User: The target is a tryptophan repeat gene family protein, possibly just one domain of it: MNIGYEKPMTENFIRKNQDEVDWNYISKYQKFSEDFIREFKNKVDWIYISAYQNLSEKFIREFQDKVDWYNISAYQNLSEKFIREFQDKVDWDNISIYQKLSEDFIREFQDNVDWDYISEHQTLSEVFIREFQDKLYNGIH

The starting design is a 66-residue minibinder: VPPPPTEPARELKRTLHRAAREGDDVAQPFLAYVSDPDNDHVLRRMPDDEARRLVAALEEKAARRR

Co-folded model of the target and the binder:
Amino acid sequence: MNIGYEKPMTENFIRKNQDEVDWNYISKYQKFSEDFIREFKNKVDWIYISAYQNLSEKFIREFQDKVDWYNISAYQNLSEKFIREFQDKVDWDNISIYQKLSEDFIREFQDNVDWDYISEHQTLSEVFIREFQDKLYNGIH
Amino acid sequence: VPPPPTEPARELKRTLHRAAREGDDVAQPFLAYVSDPDNDHVLRRMPDDEARRLVAALEEKAARRR
């Protein structure tokens, strides 16, 4: 069904052929509207949806028990307010690598973040580096 | 829904980051491979004993460089 060099299938075509399509393949390689994902919430591959689809925070909140929080933390653009709201669900390693964090947020979550990842991936002021030099020395220097 | 990577697999990824930073020429392409969402399954499905052996091998190689 999905042979290389095929163009993307329309949502209407997928709907008509829903029992025959490879839901893992199309979840990985096709972009869907949030309404389409909601319609097929029990057929899509949520690991691929969480990695490859651009999801609003409202949609992620709606499907918080279906999304893959490891991939959400790595590949979706999350506000600090949203991360704080879901601090017990997010993957703090991926947050430390992939999300842009303010120094105040890092200070607030200093026991959750990975300090090697923070030192490598975040922009830090000299004042902050001196304040946290004991945590940062393992990764930077 | 497959589970997220186990703690041994997470430690492997952290070890790959350190080794790649130190110039390990095997660690850098392996880190790129496991960080690609196309290869999401690799760390999720890695047996814990394999992850621990890979960490030990990377750490032993790092120790010989020093």
């Amino acid at each position: 069904m999905n042979i290389g060099y095929e163009k993307p299938m329309t949502e209407n075509f997928i709907r008509k052929n829903q029992d025959e399509v490879d839901w893992n393949y199309i979840s990985k390689y096709q972009k869907f509207s949030e309404d389409f994902i909601r319609e097929f919430k029990n057929k899509v591959d949520w690991i691929y949806i969480s990695a490859y689809q651009n999801l609003s925070e409202k949609f992620i909140r709606e499907f918080q028990d279906k999304v893959d929080w490891y991939n959400i933390s790595a590949y979706q653009n999350l506000s600090e307010k949203f991360i704080r709201e879901f601090q017990d669900k997010v993957d703090w390693d991926n947050i430390s690598i992939y999300q842009k964090l303010s120094e105040d947020f890092i200070r607030e979550f200093q026991d959750n973040v990975d300090w090697d990842y923070i030192s490598e991936h975040q922009t830090l002021s000299e004042v902050f580096i001196r304040e946290f030099q004991d945590k940062l020395y393992n990764g930077i220097h | 829904v497959p589970p997220p990577p186990t703690e041994p697999a997470r430690e492997l990824k952290r070890t790959l980051h350190r080794a790649a930073r130190e110039g390990d020429d095997v660690a850098q392409p392996f880190l790129a491979y496991v960080s690609d969402p196309d290869n999401d399954h690799v760390l999720r499905r890695m047996p814990d004993d394999e992850a621990r052996r890979l960490v030990a091998a990377l750490e032993e190689k790092a120790a010989r460089r020093r």

How does it sit on the target?

Advisor: Every structure and binding effect here is computed; none is measured. The binder's first helix lays Arg10, Arg14, Arg18 and Arg21 along an acidic stretch of the target, made of Asp91, Asp93, Asp114, Asp116 and Glu120, while binder His17 rests on target Tyr117. The binder's N-terminal prolines lie against target Ile47 and Tyr70.

Ending the second helix, binder Ser35 makes a backbone hydrogen bond to target Tyr75. In the following loop, Pro37 meets target Tyr52 and Tyr75, and Asp38 pairs with target Lys28. From the third helix, Arg44 reaches target Ile47, Asp68 and Asn71.

User: Would you classify the K13R mutant as affinity-enhancing, affinity-reducing or neutral?

Advisor: Affinity-enhancing, by prediction. Lys13, in the binder's first helix, only grazes the target, whereas arginine hydrogen-bonds to target Asn94 and Tyr117. Its broad guanidinium group probably reaches polar partners that lysine misses. This mutant becomes the parent sequence.

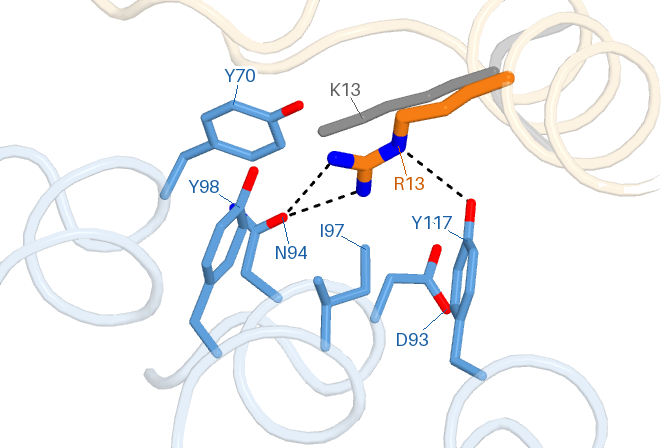
K13R near target Tyr70, Asn94 and Tyr117, with the old side chain gray, the new one orange and target residues blue. Each close-up shows one of several predicted models, with close polar atoms joined by dashes; the text goes by what most predictions agree on, which may be fewer bonds.

User: Should D40A/R44E be avoided?

Advisor: Yes, predicted binding drops sharply, and no reliable complex emerges. Both positions lie in the binder's third helix. Asp40 makes only glancing contact, but Arg44 forms a salt bridge with target Asp68, leans on Tyr70 and hydrogen-bonds to Asn71. Glutamate would put like charges together, a plausible cause, though the alanine may contribute too.

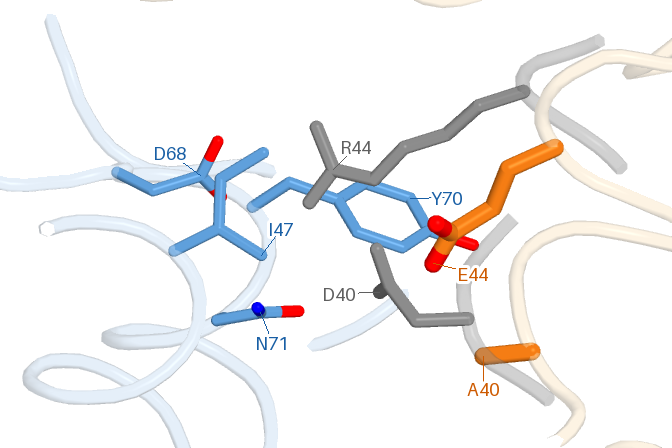
D40A/R44E laid onto the parent's pose, near target Asp68, Tyr70 and Asn71.

User: Is R13I/H17M likely to make the binder stickier?

Advisor: No, it is predicted to be far less sticky, with no dependable placement on the target. In the parent sequence, Arg13 hydrogen-bonds to target Asn94 and Tyr117, while His17 lies against Tyr117 and bonds to Glu120. Isoleucine and methionine cannot supply those bonds, although either mutation could be the costly one.

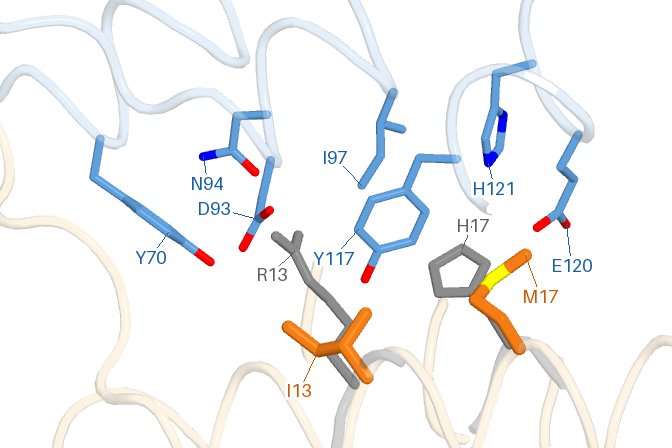
R13I/H17M laid onto the parent's pose, near target Asn94, Tyr117 and Glu120.

User: If we swap in P29A, does the binder hold on any differently?

Advisor: Not really; the predicted hold is about the same. Position 29, in the binder's second helix, has no lasting contact with the target as either proline or alanine. Binder Pro4 slips off target Tyr70 at no evident cost. The parent sequence stays as it is.

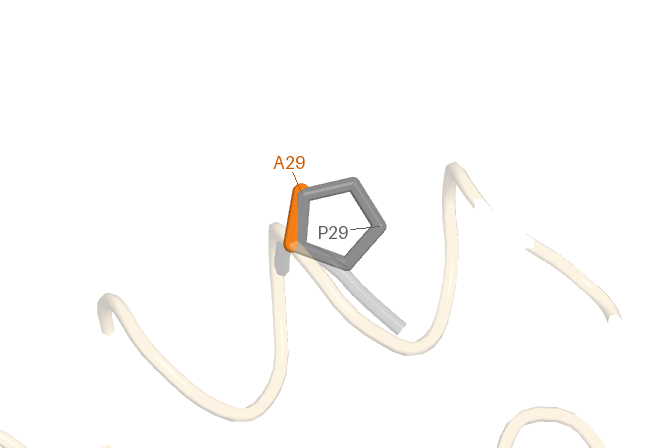
P29A, with no target residue near enough to be drawn.

User: Is D40Y/R44Y deleterious to binding?

Advisor: Yes, it is predicted to be deleterious. Binder Tyr40 gains a hydrogen bond to target Asp68 and contact with Tyr70 and Asn71. Tyr44 still touches target Tyr70 but lacks arginine's salt bridge to Asp68 and bond to Asn71. Binder Arg10 also loses target Asp91. The added aromatic contact apparently fails to repay the lost charge pairs.

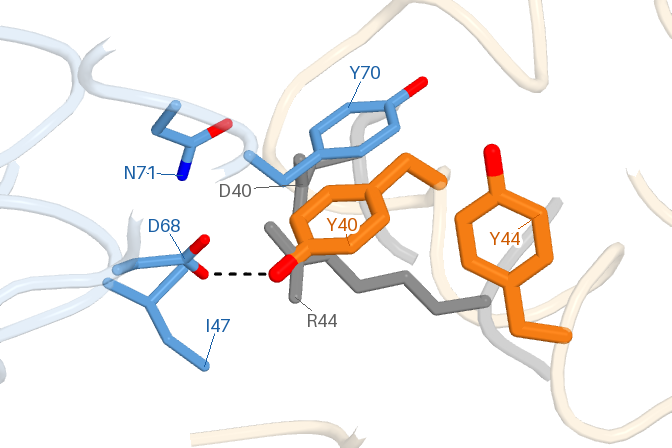
D40Y/R44Y beside target Ile47, Asp68, Tyr70 and Asn71.

User: How does R10M look for binding?

Advisor: Very poor: predicted binding deteriorates greatly, and no credible pose remains. Arg10, in the binder's first helix, forms salt bridges with target Asp91 and Asp93. Methionine is long and flexible but uncharged, so this single mutation suggests that length alone is not enough here.

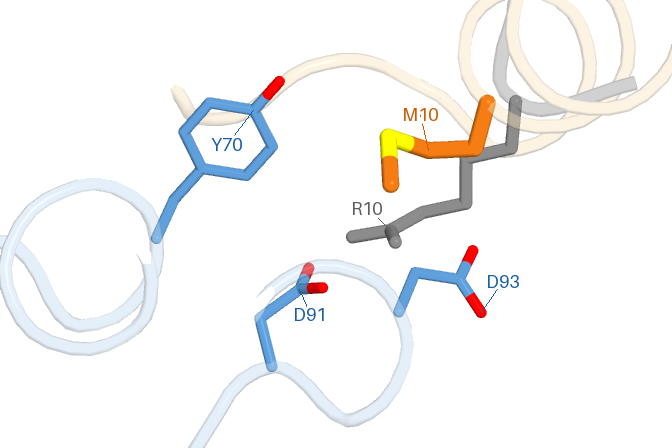
R10M near target Tyr70, Asp91 and Asp93.

User: How would you classify R10Q?

Advisor: Affinity-reducing in the prediction, though less severely than methionine. Binder Gln10 hydrogen-bonds to target Asp91, replacing the salt bridges to Asp91 and Asp93. Binder Arg13 also trades target Tyr117 for Tyr70. A neutral polar group seems to be only a partial substitute for the positive charge.

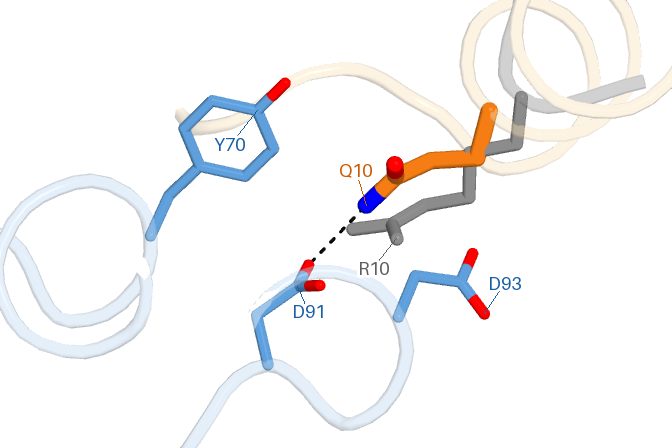
R10Q near target Tyr70, Asp91 and Asp93.

User: Should S35T/D40Q be avoided?

Advisor: No, it boosts predicted binding. Binder Thr35 keeps serine's backbone hydrogen bond to target Tyr75. Gln40 hydrogen-bonds to target Asn71, which aspartate only brushed, and binder Arg13 adds a bond to target Tyr70. Glutamine's longer reach and the removal of a negative charge near target Asp68 may both help, but neither mutation is tested alone. Both join K13R in the parent sequence.

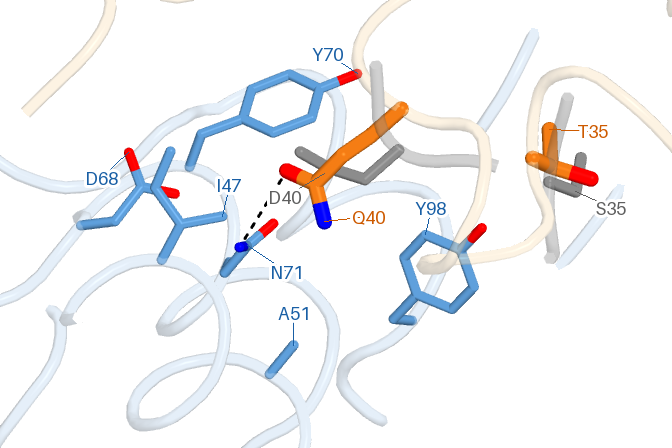
S35T/D40Q with target Asp68, Tyr70, Asn71 and Tyr98.

User: Is P5L/Q28E likely to make the binder stickier?

Advisor: Yes, it is predicted to be stickier. Leu5, in the binder's N-terminal loop, lies against target Tyr70 as proline did, and position 28 in the second helix stays clear of the target. Elsewhere, binder Pro37 gains target Tyr48 and Ala51, and Asp38 bonds to Tyr48. However, binder Arg10 loses target Asp91, and Arg13 loses its bonds to Tyr70 and Tyr117. Better seating of the Pro37 loop may outweigh those losses, but the contacts do not reveal which mutation helps. Both are carried into the parent sequence.

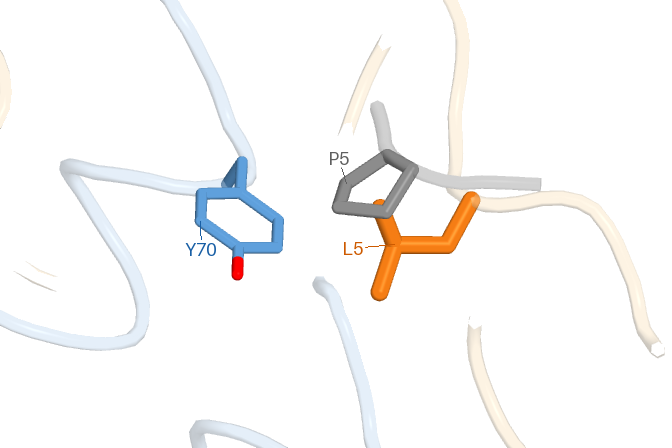
P5L beside target Tyr70.

User: If we swap in R13H/D36K, does the hold change?

Advisor: Yes, the binder is predicted to lose much of its hold. The shorter His13 bonds to target Tyr117 in place of arginine's partner, Asn94. Binder loop position 36 remains marginal, skimming target Tyr75 instead of Tyr52. Losing the Asn94 bond may matter, but these modest changes do not fully explain so large a drop.

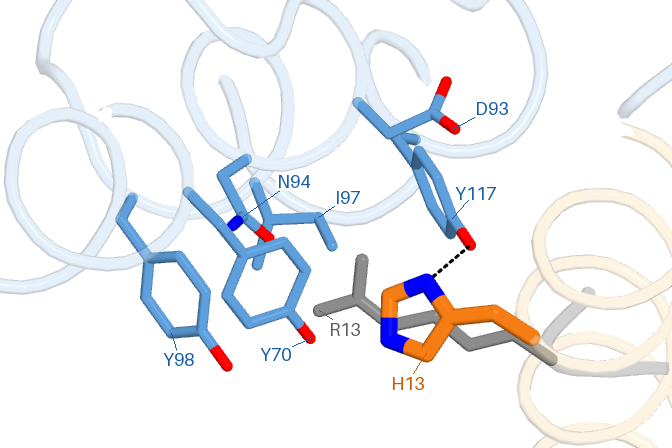
R13H near target Asn94, Ile97 and Tyr117.

User: Is R10L/P37R deleterious?

Advisor: Yes, strongly so in the prediction, and the binder shifts on the target. Leu10 touches target Tyr70 but cannot keep the salt bridge to Asp93. Arg37 hydrogen-bonds to target Ala51 and Tyr52, yet loses proline's contact with Tyr48. Binder Arg14 also lets go of target Asp114 and Tyr117. The new bonds apparently cannot offset a loosened first helix.

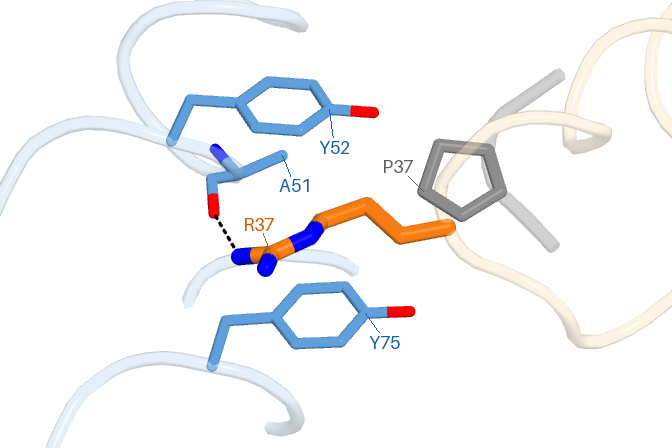
P37R near target Ala51, Tyr52 and Tyr75, with the old binder laid onto the new pose.

User: How does P37Y/R44V look?

Advisor: Very poor: predicted binding falls steeply, leaving no trustworthy pose. Binder Pro37 nestles among target Tyr48, Ala51, Tyr52 and Tyr75, where tyrosine may be too bulky. Valine at 44 is too short and nonpolar to pair with target Asp68. The two effects cannot be separated here.

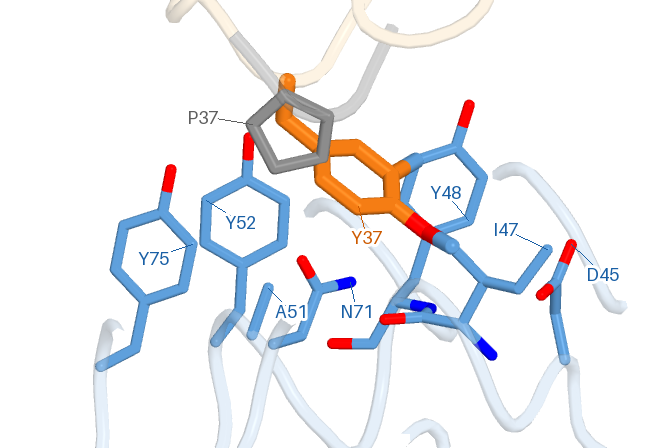
P37Y among target Tyr48, Ala51, Tyr52 and Tyr75.

User: Is R10T/R14D affinity-enhancing, affinity-reducing or neutral?

Advisor: Strongly affinity-reducing, by prediction, with no convincing complex. In the parent sequence, Arg10 pairs with target Asp93, while Arg14 pairs with Asp114 and lies along Tyr117. The mutant removes both positive charges and points a negative one at this acidic surface, so repulsion probably compounds the loss.

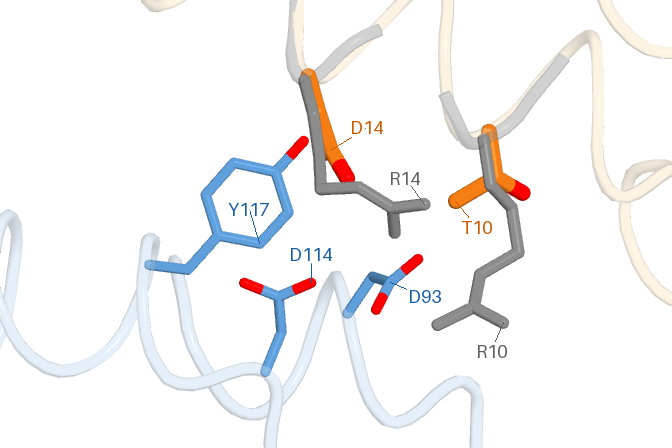
R10T/R14D laid onto the parent's pose, near target Asp93, Asp114 and Tyr117.

User: Should P37G be avoided?

Advisor: Yes, predicted binding drops a long way. Proline's ring fits against target Tyr48, Ala51, Tyr52 and Tyr75, whereas glycine scarcely reaches Tyr52 and Tyr75. Next door, binder Asp38 trades its bond to target Tyr48 for one to Tyr52. This single mutation suggests that proline both fills the hollow and stiffens the loop.

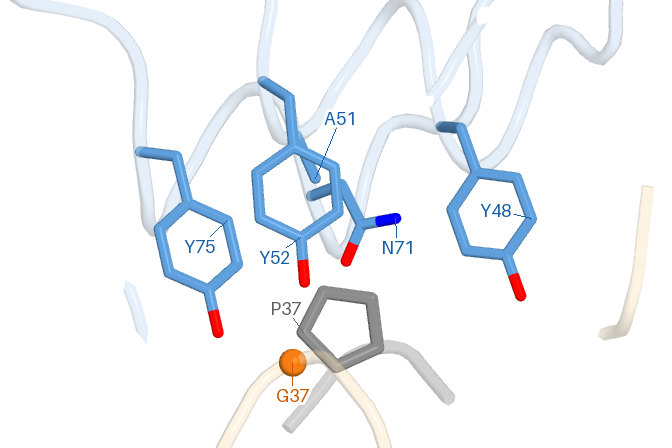
P37G among target Tyr48, Ala51, Tyr52 and Tyr75.

User: Is R10L alone likely to make the binder stickier?

Advisor: No, it is expected to be much less sticky, and its placement becomes uncertain. Leucine cannot replace binder Arg10's salt bridge to target Asp93. This mutation is thus damaging even without P37R, and it reinforces the inference that the site needs a positive charge.

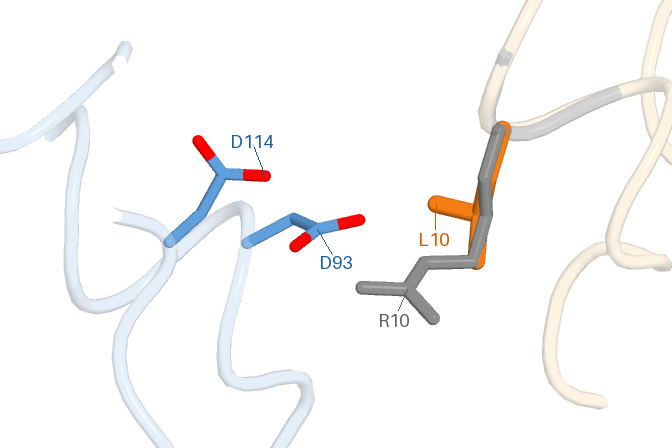
R10L laid onto the parent's pose, near target Asp93 and Asp114.

User: If we swap in V1M/P37W, does the binder hold on differently?

Advisor: Yes, its predicted hold is far weaker. At the binder's N-terminus, Met1 gives up valine's contact with target Asp68. Trp37 touches target Lys28, Ala51, Tyr52 and Tyr75, but not Tyr48. Nearby, binder Thr35 loses its bond to target Tyr75, and Asp38 its bond to Tyr48. The large ring may unseat the loop, though V1M could share the blame.

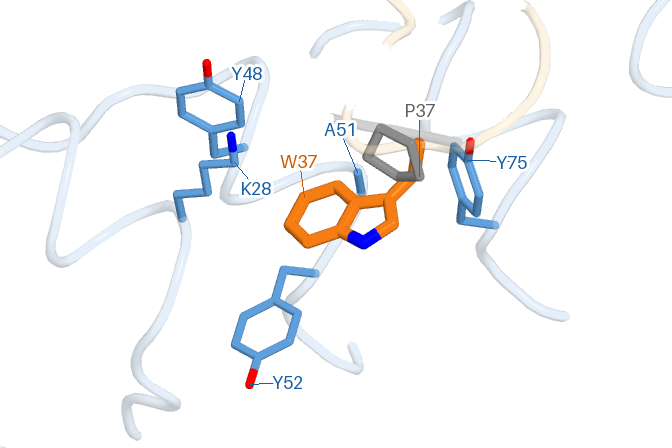
P37W near target Lys28, Tyr48, Tyr52 and Tyr75, with the old binder laid onto the new pose.

User: Is D38Y deleterious?

Advisor: Yes, it is predicted to be highly deleterious. Binder Asp38 forms a salt bridge with target Lys28 and a hydrogen bond to Tyr48. Tyrosine still touches Lys28 and makes a backbone bond to target Tyr52, but loses those side-chain interactions, and binder Pro37 parts from Tyr48. A small acidic group seems to suit this spot far better than an aromatic ring.

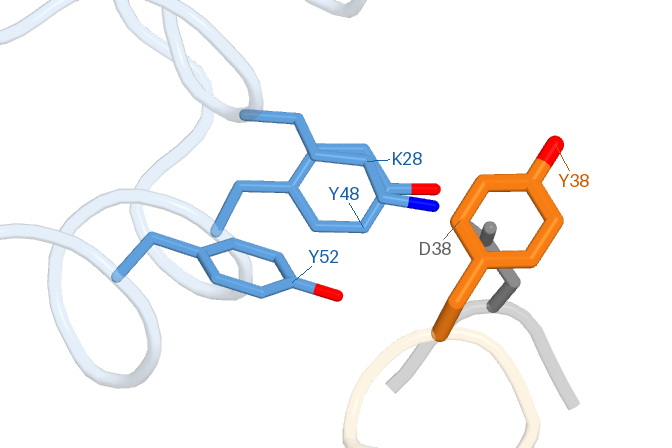
D38Y beside target Lys28, Tyr48 and Tyr52.

User: How does L5F/R44F look?

Advisor: Very poor, with predicted binding much reduced. Both phenylalanines contact target Tyr70, as leucine and arginine already do, while the salt bridge from position 44 to target Asp68 disappears. Binder Val1 and Pro2 also lose target Asp68 and Ile47. The rings seem to add little, though neither mutation is isolated.

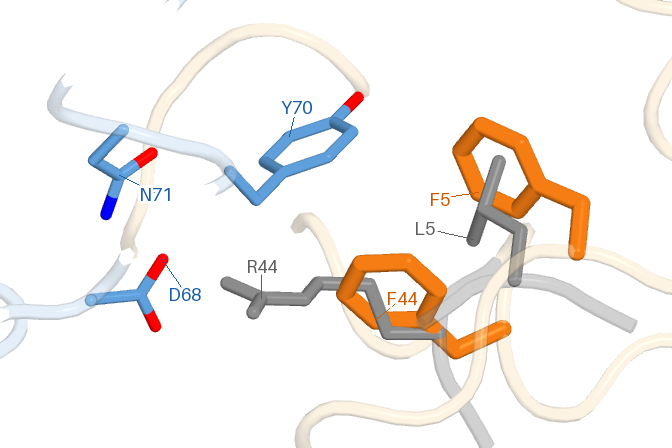
L5F/R44F near target Asp68, Tyr70 and Asn71.

User: How would you classify P2E/R44K?

Advisor: Strongly affinity-reducing, as modelled. Binder Glu2 keeps only faint contact with target Ile47, a nonpolar residue against which proline rests. Lys44 retains the positive charge and touches target Tyr70, yet makes no salt bridge with Asp68. Arginine's reach and shape may matter as well as its charge, but P2E could also account for the drop.

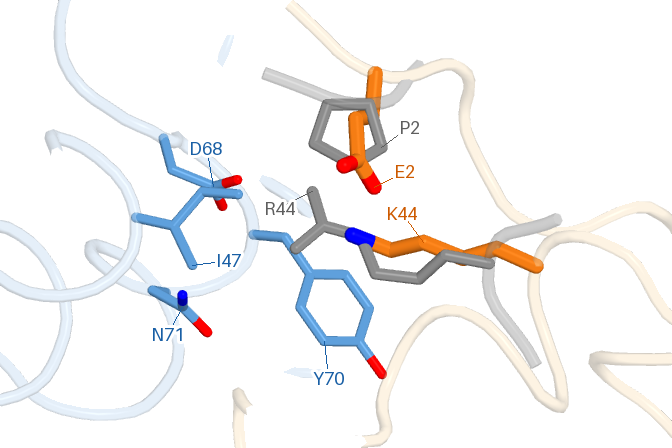
P2E/R44K near target Ile47, Asp68, Tyr70 and Asn71.

User: Which design comes out best, and what does this target want from a binder?

Advisor: The best carries P5L/K13R/Q28E/S35T/D40Q. It is predicted to bind far better than the starting design, with a confidently modelled interface: VPPPLTEPARELRRTLHRAAREGDDVAEPFLAYVTDPDNQHVLRRMPDDEARRLVAALEEKAARRR

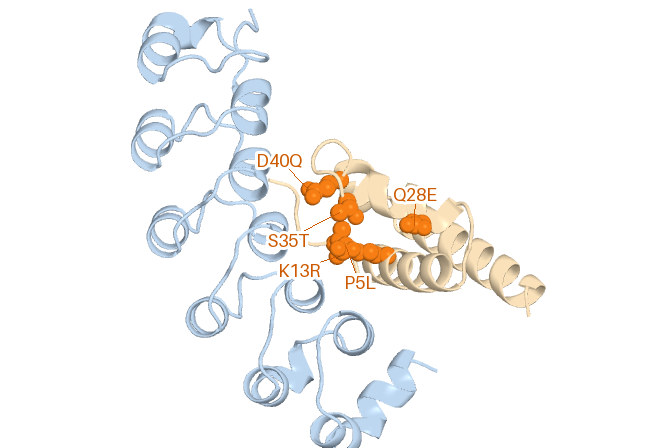
The final complex, with the target pale blue, the binder pale orange and side chains that differ from the start as orange spheres.

The predictions favor an arginine-rich first helix facing the target's acidic stretch. Binder Arg10 pairs with Asp93, Arg14 with Asp114, Arg18 with Asp116 and Arg21 with Glu120, while Arg13 bonds to Asn94 and His17 rests on Tyr117. Single mutations support arginine at 10 and 13; positions 18 and 21 are untested.

In the binder's loop, they favor compact, rigid Pro37 among the target's tyrosines and acidic Asp38 facing target Lys28 and Tyr48. In the third helix, they favor Gln40 bonding to target Asn71 and Arg44 pairing with Asp68. Binder Pro2 and Leu5 add nonpolar contact with target Ile47 and Tyr70. The evidence at these last four positions comes only from paired mutations.

The changes to avoid, by these predictions, are uncharged residues at binder position 10, glycine or bulky side chains at 37, tyrosine at 38, and acidic residues facing the target's aspartates. Although the target is rich in tyrosine, every mutant that trades a salt bridge for an aromatic ring is predicted to bind worse.